Q: A phenylalanine sits in a loop of the site, with helices on either side. The target is an AraC family transcriptional regulator from Enterobacteriaceae, with this sequence: MKISAAKPPTSSPAAWSSLPIATGGQAQQVLRPVARSRESLRLGQLFDYLHQHLAASHTVASLAQRAGMGTRTFLRRFEEATGKTPARWLLEERLLRARQHLTESTMGIDQIAERCGFASAGPLRHHFRQHFALSPLQYRKQFTPSPIAKSSQPRTIDGHSKTGRQEGR

The starting design is a 68-residue minibinder: DEEILEDLAWKVLDKLYEEELLPDPFDKKGLKRALKKIERNKKKIMKDFKVSEKTVDKVIKMVKKYLQ

Predicted structure:
Amino acid sequence: MKISAAKPPTSSPAAWSSLPIATGGQAQQVLRPVARSRESLRLGQLFDYLHQHLAASHTVASLAQRAGMGTRTFLRRFEEATGKTPARWLLEERLLRARQHLTESTMGIDQIAERCGFASAGPLRHHFRQHFALSPLQYRKQFTPSPIAKSSQPRTIDGHSKTGRQEGR
Amino acid sequence: DEEILEDLAWKVLDKLYEEELLPDPFDKKGLKRALKKIERNKKKIMKDFKVSEKTVDKVIKMVKKYLQ
Repeated sequence: MKISAAKPPTSSPAAWSSLPIATGGQAQQVLRPVARSRESLRLGQLFDYLHQHLAASHTVASLAQRAGMGTRTFLRRFEEATGKTPARWLLEERLLRARQHLTESTMGIDQIAERCGFASAGPLRHHFRQHFALSPLQYRKQFTPSPIAKSSQPRTIDGHSKTGRQEGR
Repeated sequence: DEEILEDLAWKVLDKLYEEELLPDPFDKKGLKRALKKIERNKKKIMKDFKVSEKTVDKVIKMVKKYLQ
């Protein structure tokens, strides 16, 4: 259950005056409360790796190994750094990537799901709606206007341009 | 209706992923593992969600569709 528990780090040194330790005043939602240089660098490298491999299958064990930590230490440090379990973090990153594809490409929803590491369009639609309050199709229609009969105008959100596609971008 | 069934299916999947510490509830490998867990633990799911075995069988069908 600890993976689904999105708790602020309030149970740690911020518990305050009866614990006069060096971390007592740093218990708030400080970005890197315990790891100042080496662990922050390892986690940063892990995040870079994950963004480049979002569609791959990841386990807590494989992530911990890549971060150079035991599983329990990894889970604790990951939640301290992100405020999320690895599963929640990965889901949200995949949804953000899917959102980018909806506006920056003409890929169909099935292709976006595969590219983002979802089993099929069903899981993507379900979680996308839960997270953004819109379906992927609704999101695309709202945020990717089409200047040509149902096709996108040349759109340069990230320097891509396109013409004549029915689904715009 | 089908939307109510889909919401239930995802609640079951979310609970299994939380309890099993499975980091990836959304790819095919994770869903296949979850499906096996549902099939082996129908009675627990019936109890936890207060639903019939027939309803659990419908959830299984829906998760199988996600894998297609």

How does it meet that phenylalanine?

A: All structures and binding outcomes here are computed, and none has been measured at the bench. The binder's Phe26 rests against that residue, target Phe118, and against Leu91 and His127, while its backbone hydrogen-bonds to that of target Ala119. Nearby, binder Pro23 lies along target His58, Thr59 and Val60, and binder Asp24 forms a salt bridge with target Arg94. From the binder's helices, Trp10 covers target Pro123, His126 and His127, and Tyr66 meets target Ser120, Gly122 and Pro123.

Q: Taking that as the parent sequence, what does the trial of D7N/P23V/F26M do?

A: Predicted binding is improved, and all three replacements enter the parent sequence. Val23 keeps the proline's contacts and also reaches target Leu63 and Pro86, while binder Leu21 settles against target Val60. Met26 retains the phenylalanine's partners, and Asn7 only grazes the target. Better nonpolar packing is a plausible reason, but no single replacement can take the credit.

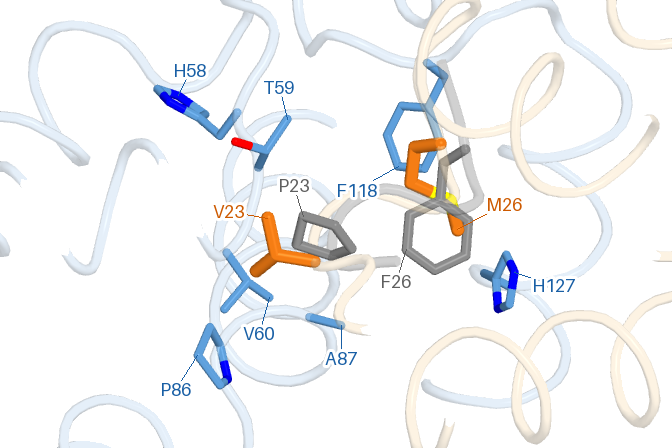
F26M and P23V near target His58, Val60, Pro86 and Phe118, with old side chains gray, new ones orange and target residues blue. Each close-up shows one of several predicted models, with close polar atoms joined by dashes; the text follows the consensus of the predictions, so the two can differ.

Q: What about E3Y/Y66M?

A: It scores below the parent sequence and is dropped. Binder position 3 has no lasting target contact either way. Met66 keeps the backbone hydrogen bond to target Ser120 but loses the packing against Gly122 and Pro123, a patch that may suit a flat ring better than a flexible chain.

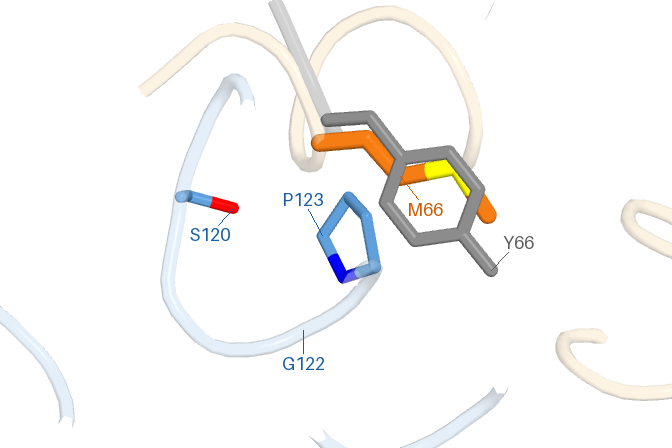
Y66M beside target Ser120, Gly122 and Pro123.

Q: And Y66W at the same position?

A: The predicted effect is negative, so Tyr66 stays. The tryptophan cannot be placed reliably, which leaves it unclear what becomes of the tyrosine's contacts with target Ser120, Gly122 and Pro123.

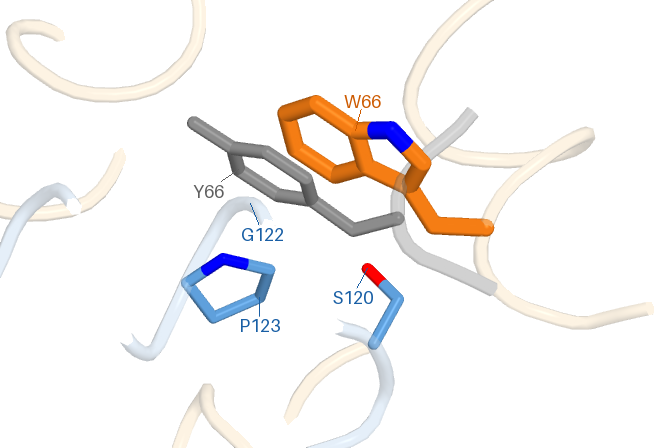
Y66W with target Ser120, Gly122 and Pro123.

Q: How does D14F/K44D fare?

A: The pair is predicted to be helpful and is carried forward. Asp14, in the binder's first helix, has no steady partner, whereas Phe14 lies against target Ala87, Arg88 and Leu91. The ring probably buries nonpolar surface on that target helix. Binder position 44 stays off the interface, though its share of the gain is not separated out.

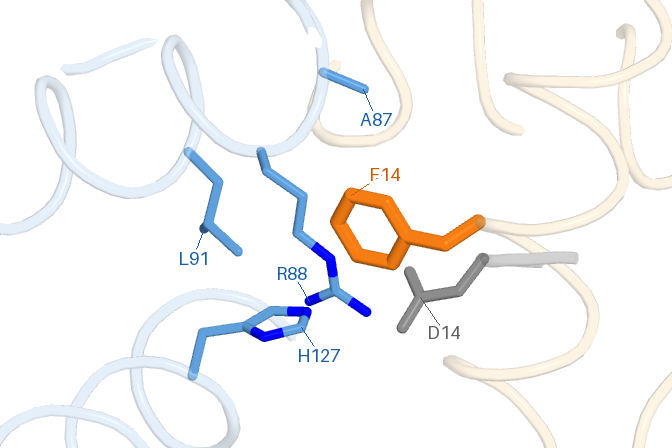
D14F near target Ala87, Arg88, Leu91 and His127.

Q: What comes of N41Y?

A: Predicted binding is essentially unchanged, and the parent sequence stays as it is. Neither asparagine nor tyrosine engages the target from this binder loop.

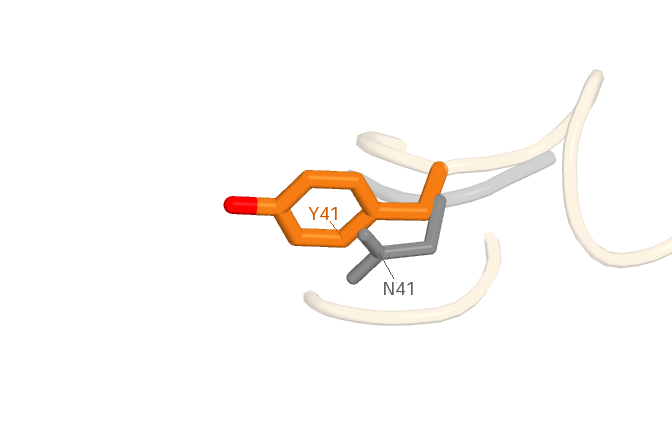
N41Y, with no target residue close enough to be drawn.

Q: What does L21G do?

A: It scores above the parent sequence and is kept. The binder's loop gives up leucine's packing against target Val60 and Thr71, and Gly21 instead makes a backbone-to-backbone hydrogen bond with Val60. Glycine, with no side chain and more backbone freedom, presumably lets the two main chains draw together.

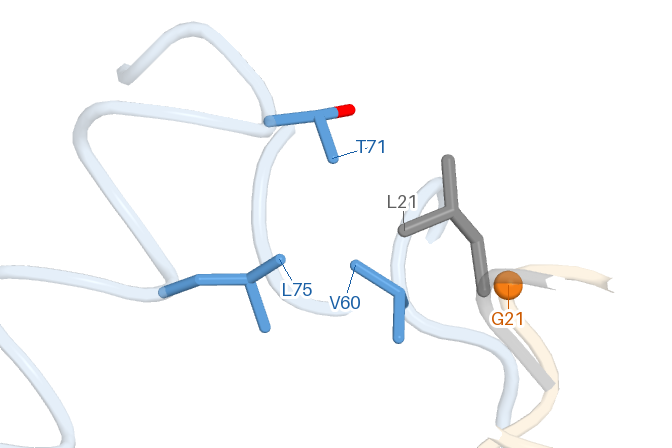
L21G near target Val60, Thr71 and Leu75.

Q: With Gly21 in the binder, how does Y66W come out?

A: Predicted binding is greatly reduced, and the tyrosine remains. Trp66 makes the same backbone hydrogen bond to target Ser120 and lies against the same Gly122 and Pro123, so the contacts do not explain the loss.

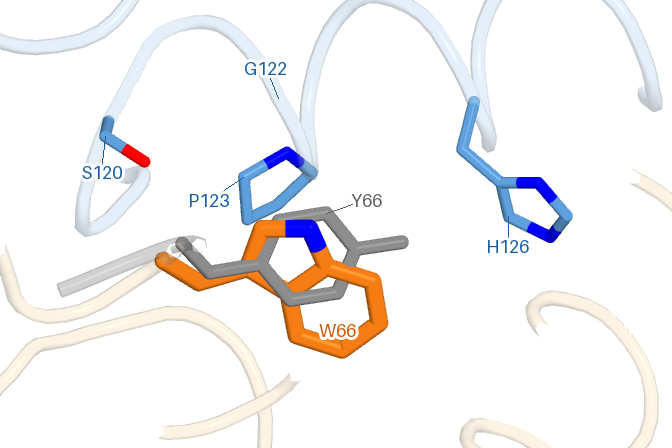
Y66W among target Ser120, Gly122, Pro123 and His126.

Q: And the trial of D27S/N41Y?

A: Its predicted effect is positive, and both replacements join the parent sequence. Binder Asp27 hydrogen-bonds to target Ser57, while Ser27 merely brushes target Gly117 and Ala119. Binder Tyr17 now meets target Ala87 and binder Met26 reaches target Leu90, although binder Val23 loses much of its packing. Tyr41 still has no partner and is neutral alone in its earlier trial, so the serine is the likelier cause, perhaps by letting the loop resettle.

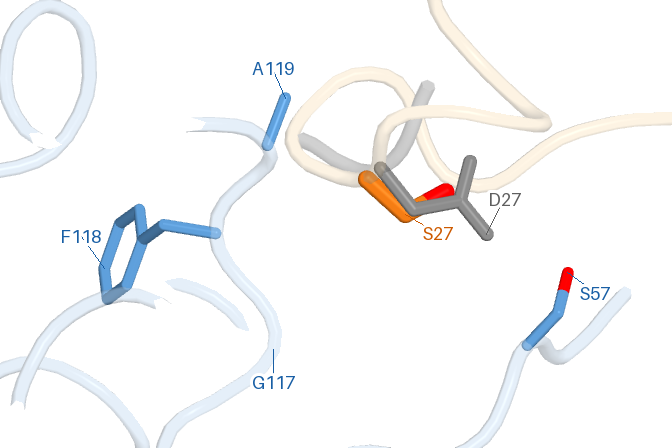
D27S near target Ser57, Gly117, Phe118 and Ala119.

Q: What happens with K15P?

A: It scores far below the parent sequence and is discarded. Lys15 has no stable target contact, and Pro15 only skims target Trp16. However, the binder shifts, and its Tyr17 and Met26 leave target Ala87 and Leu90, respectively. Proline lacks the backbone hydrogen that a helix relies on, so it probably distorts the binder's first helix.

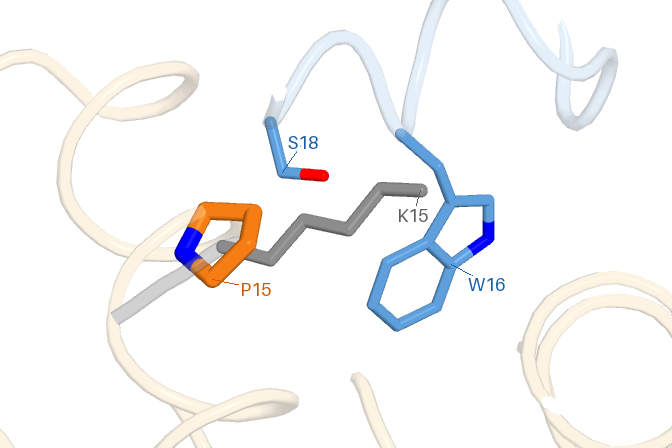
K15P near target Trp16 and Ser18, with the old binder laid onto the new pose.

Q: How about F14D/E18S?

A: This pair is predicted to be very harmful, and neither replacement is kept. Asp14 forms a salt bridge with target Arg88 but forfeits the ring's packing against Ala87, Leu91 and His127. The shorter Ser18 loses the glutamate's hydrogen bond to target Thr85, and the binder moves. The new charge pair apparently cannot repay those combined losses.

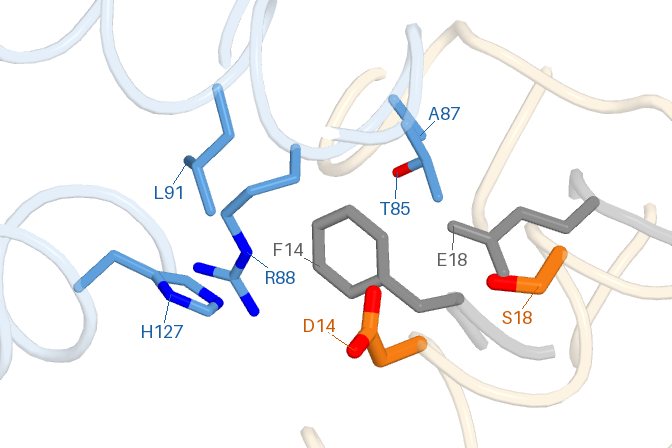
F14D and E18S beside target Thr85, Ala87, Arg88 and Leu91.

Q: Where does V23L/M26F land?

A: It scores below the parent sequence, which is retained. Leu23, like the valine here, scarcely reaches the target. Phe26 keeps the backbone bond to target Ala119 but exchanges contact with Leu90 for His127. Flexible methionine may fit this spot better than a rigid ring, though the leucine could also be responsible.

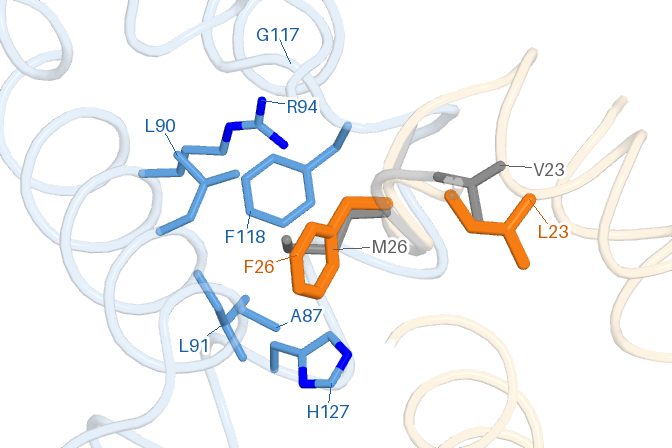
M26F and V23L with target Leu90, Leu91, Phe118 and His127.

Q: What is the result of N7H/F14V?

A: The predicted effect is strongly negative, so the pair is set aside. His7 is as marginal as the asparagine near target His126 and Gln130. Val14 loses the ring's contacts with target Ala87, Leu91 and His127 and only grazes Arg88. Valine seems too short to span the gap, although position 14 again changes alongside another residue.

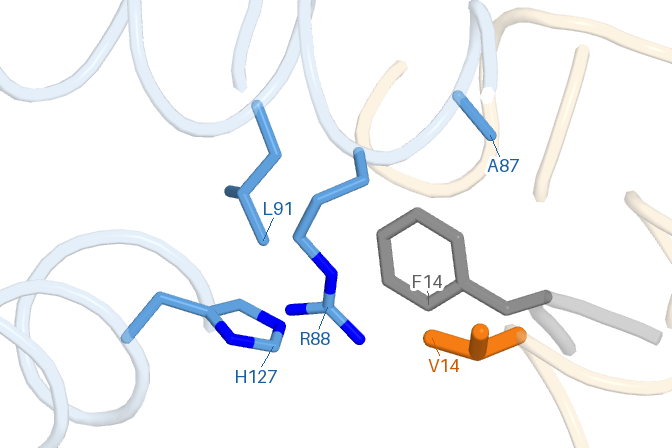
F14V near target Ala87, Arg88, Leu91 and His127.

Q: What does W10K/E18D/L31I give?

A: Predicted binding is sharply reduced, and none of these is adopted. Lys10 keeps target His127 and hydrogen-bonds to Gln130, but gives up the tryptophan's packing against Pro123 and His126. Asp18 holds target Thr85 and adds a salt bridge to Arg88, while Ile31 largely withdraws from target Ala119. Lost packing may outweigh the new polar bonds, but the blame cannot be divided.

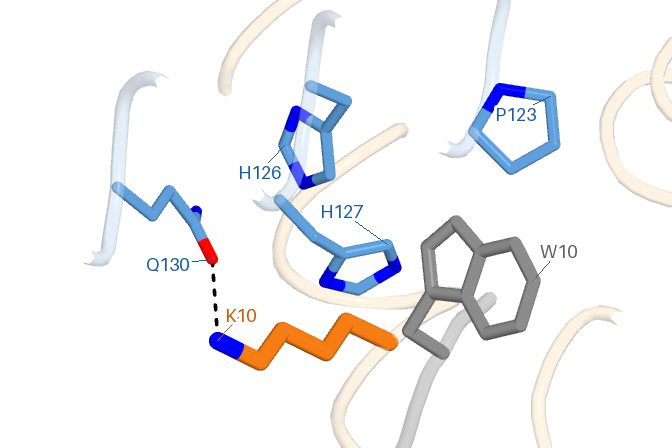
W10K beside target Pro123, His126, His127 and Gln130.

Q: And D24I/M26Y?

A: That trial scores far below the parent sequence and goes no further. Ile24 lies against target Leu90 and Arg94 but cannot make the aspartate's salt bridge. Tyr26 trades target Leu90 for Arg94 and adds a hydrogen bond to the backbone of Ala87. Crowding the arginine while removing its countercharge is a possible cause.

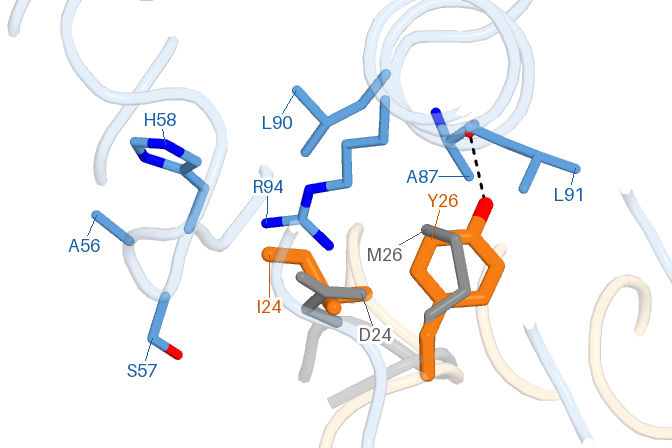
M26Y and D24I near target Ala87, Leu90, Leu91 and Arg94.

Q: How does W10T/S27Y compare?

A: It is predicted to be very harmful, leaving the parent sequence in place. Thr10 hydrogen-bonds to target His126 and touches His127, but no longer covers Pro123. Tyr27 presses against target Ser57 and Gly117, where serine makes little contact, and binder Met26 loses target Leu90 and Leu91. Either the smaller helix residue or the bulkier loop residue could account for it.

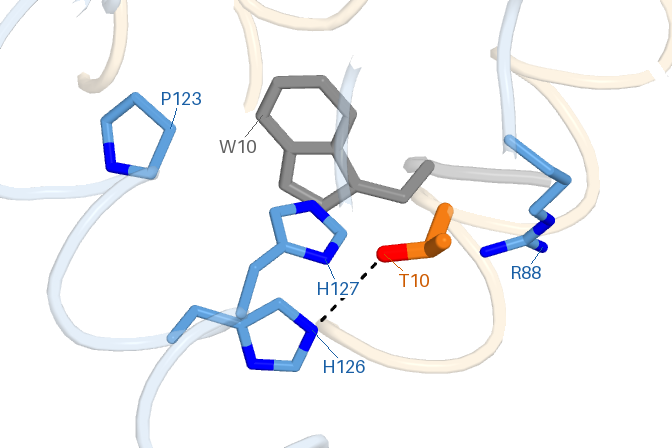
W10T with target Arg88, Pro123, His126 and His127.

Q: What about W10E?

A: Predicted binding is improved, and Glu10 enters the parent sequence. It gives up target Pro123 and His126, keeps His127 and forms a salt bridge with Arg88. Binder Val23 also gains a backbone hydrogen bond to target His58, though binder Tyr17 and Met26 lose some packing. Pairing with the arginine, which neither lysine nor threonine does, plausibly more than compensates for the missing ring.

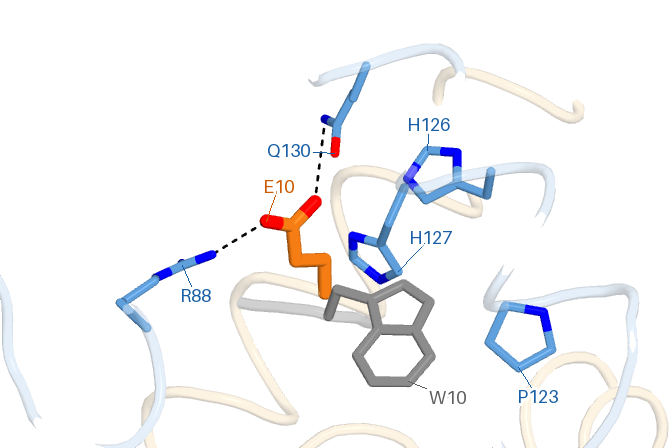
W10E near target Arg88, Pro123, His126 and His127.

Q: What does D1S/Y66W do on this parent sequence?

A: It is predicted to be harmless, but brings no clear gain and is not kept. Binder position 1 stays free of the target. Trp66 preserves the tyrosine's contacts and adds target His126, to which binder Glu10 now hydrogen-bonds. Removing the binder's Trp10 may have made room, although the accompanying serine leaves that uncertain.

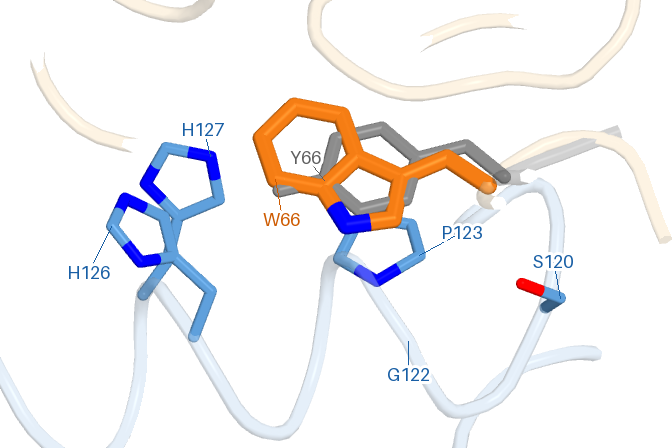
Y66W beside target Ser120, Gly122, Pro123 and His126.

Q: Which design is best overall?

A: The one carrying D7N/W10E/D14F/L21G/P23V/F26M/D27S/N41Y/K44D, which scores far above the start and has a confidently predicted interface. Its sequence is: DEEILENLAEKVLFKLYEEEGLVDPMSKKGLKRALKKIERYKKDIMKDFKVSEKTVDKVIKMVKKYLQ

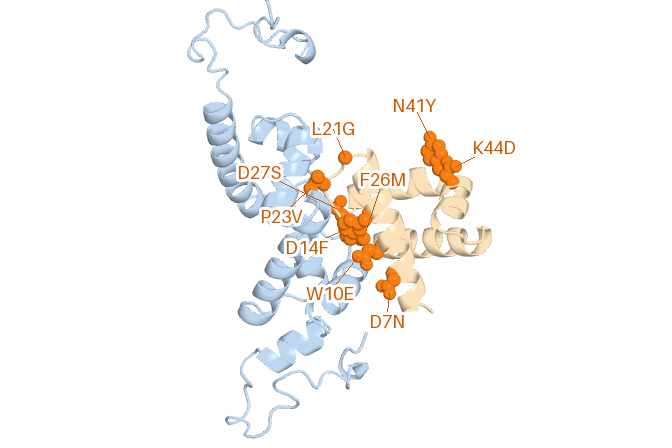
The whole final complex, with the target pale blue, the binder pale orange and side chains that differ from the start as orange spheres.

Q: So what does this target want from a binder?

A: On the binder's first helix, the predictions favor glutamate at 10 for target Arg88, a large nonpolar ring at 14 for target Ala87 and Leu91, and an acidic hydrogen-bond partner at 18 for target Thr85.

In the binder's loop, they favor backbone pairing: Gly21, Val23 and Met26 bond to target Val60, His58 and Ala119, respectively. The compact valine and flexible methionine also supply nonpolar packing, the latter against target Phe118. Binder Asp24 answers the charge of target Arg94, and a small residue appears to suit binder position 27. At 66, tyrosine is the safest cover for target Gly122 and Pro123, with tryptophan neutral at best.

The predictions argue against proline within the first helix, a short side chain at 14, and shrinking position 10 without supplying a negative charge. They also disfavor bulkier loop residues and losing the acid at 24. Preferences drawn from combined replacements are less certain than those for Glu10 and Gly21, which each improve predicted binding on their own.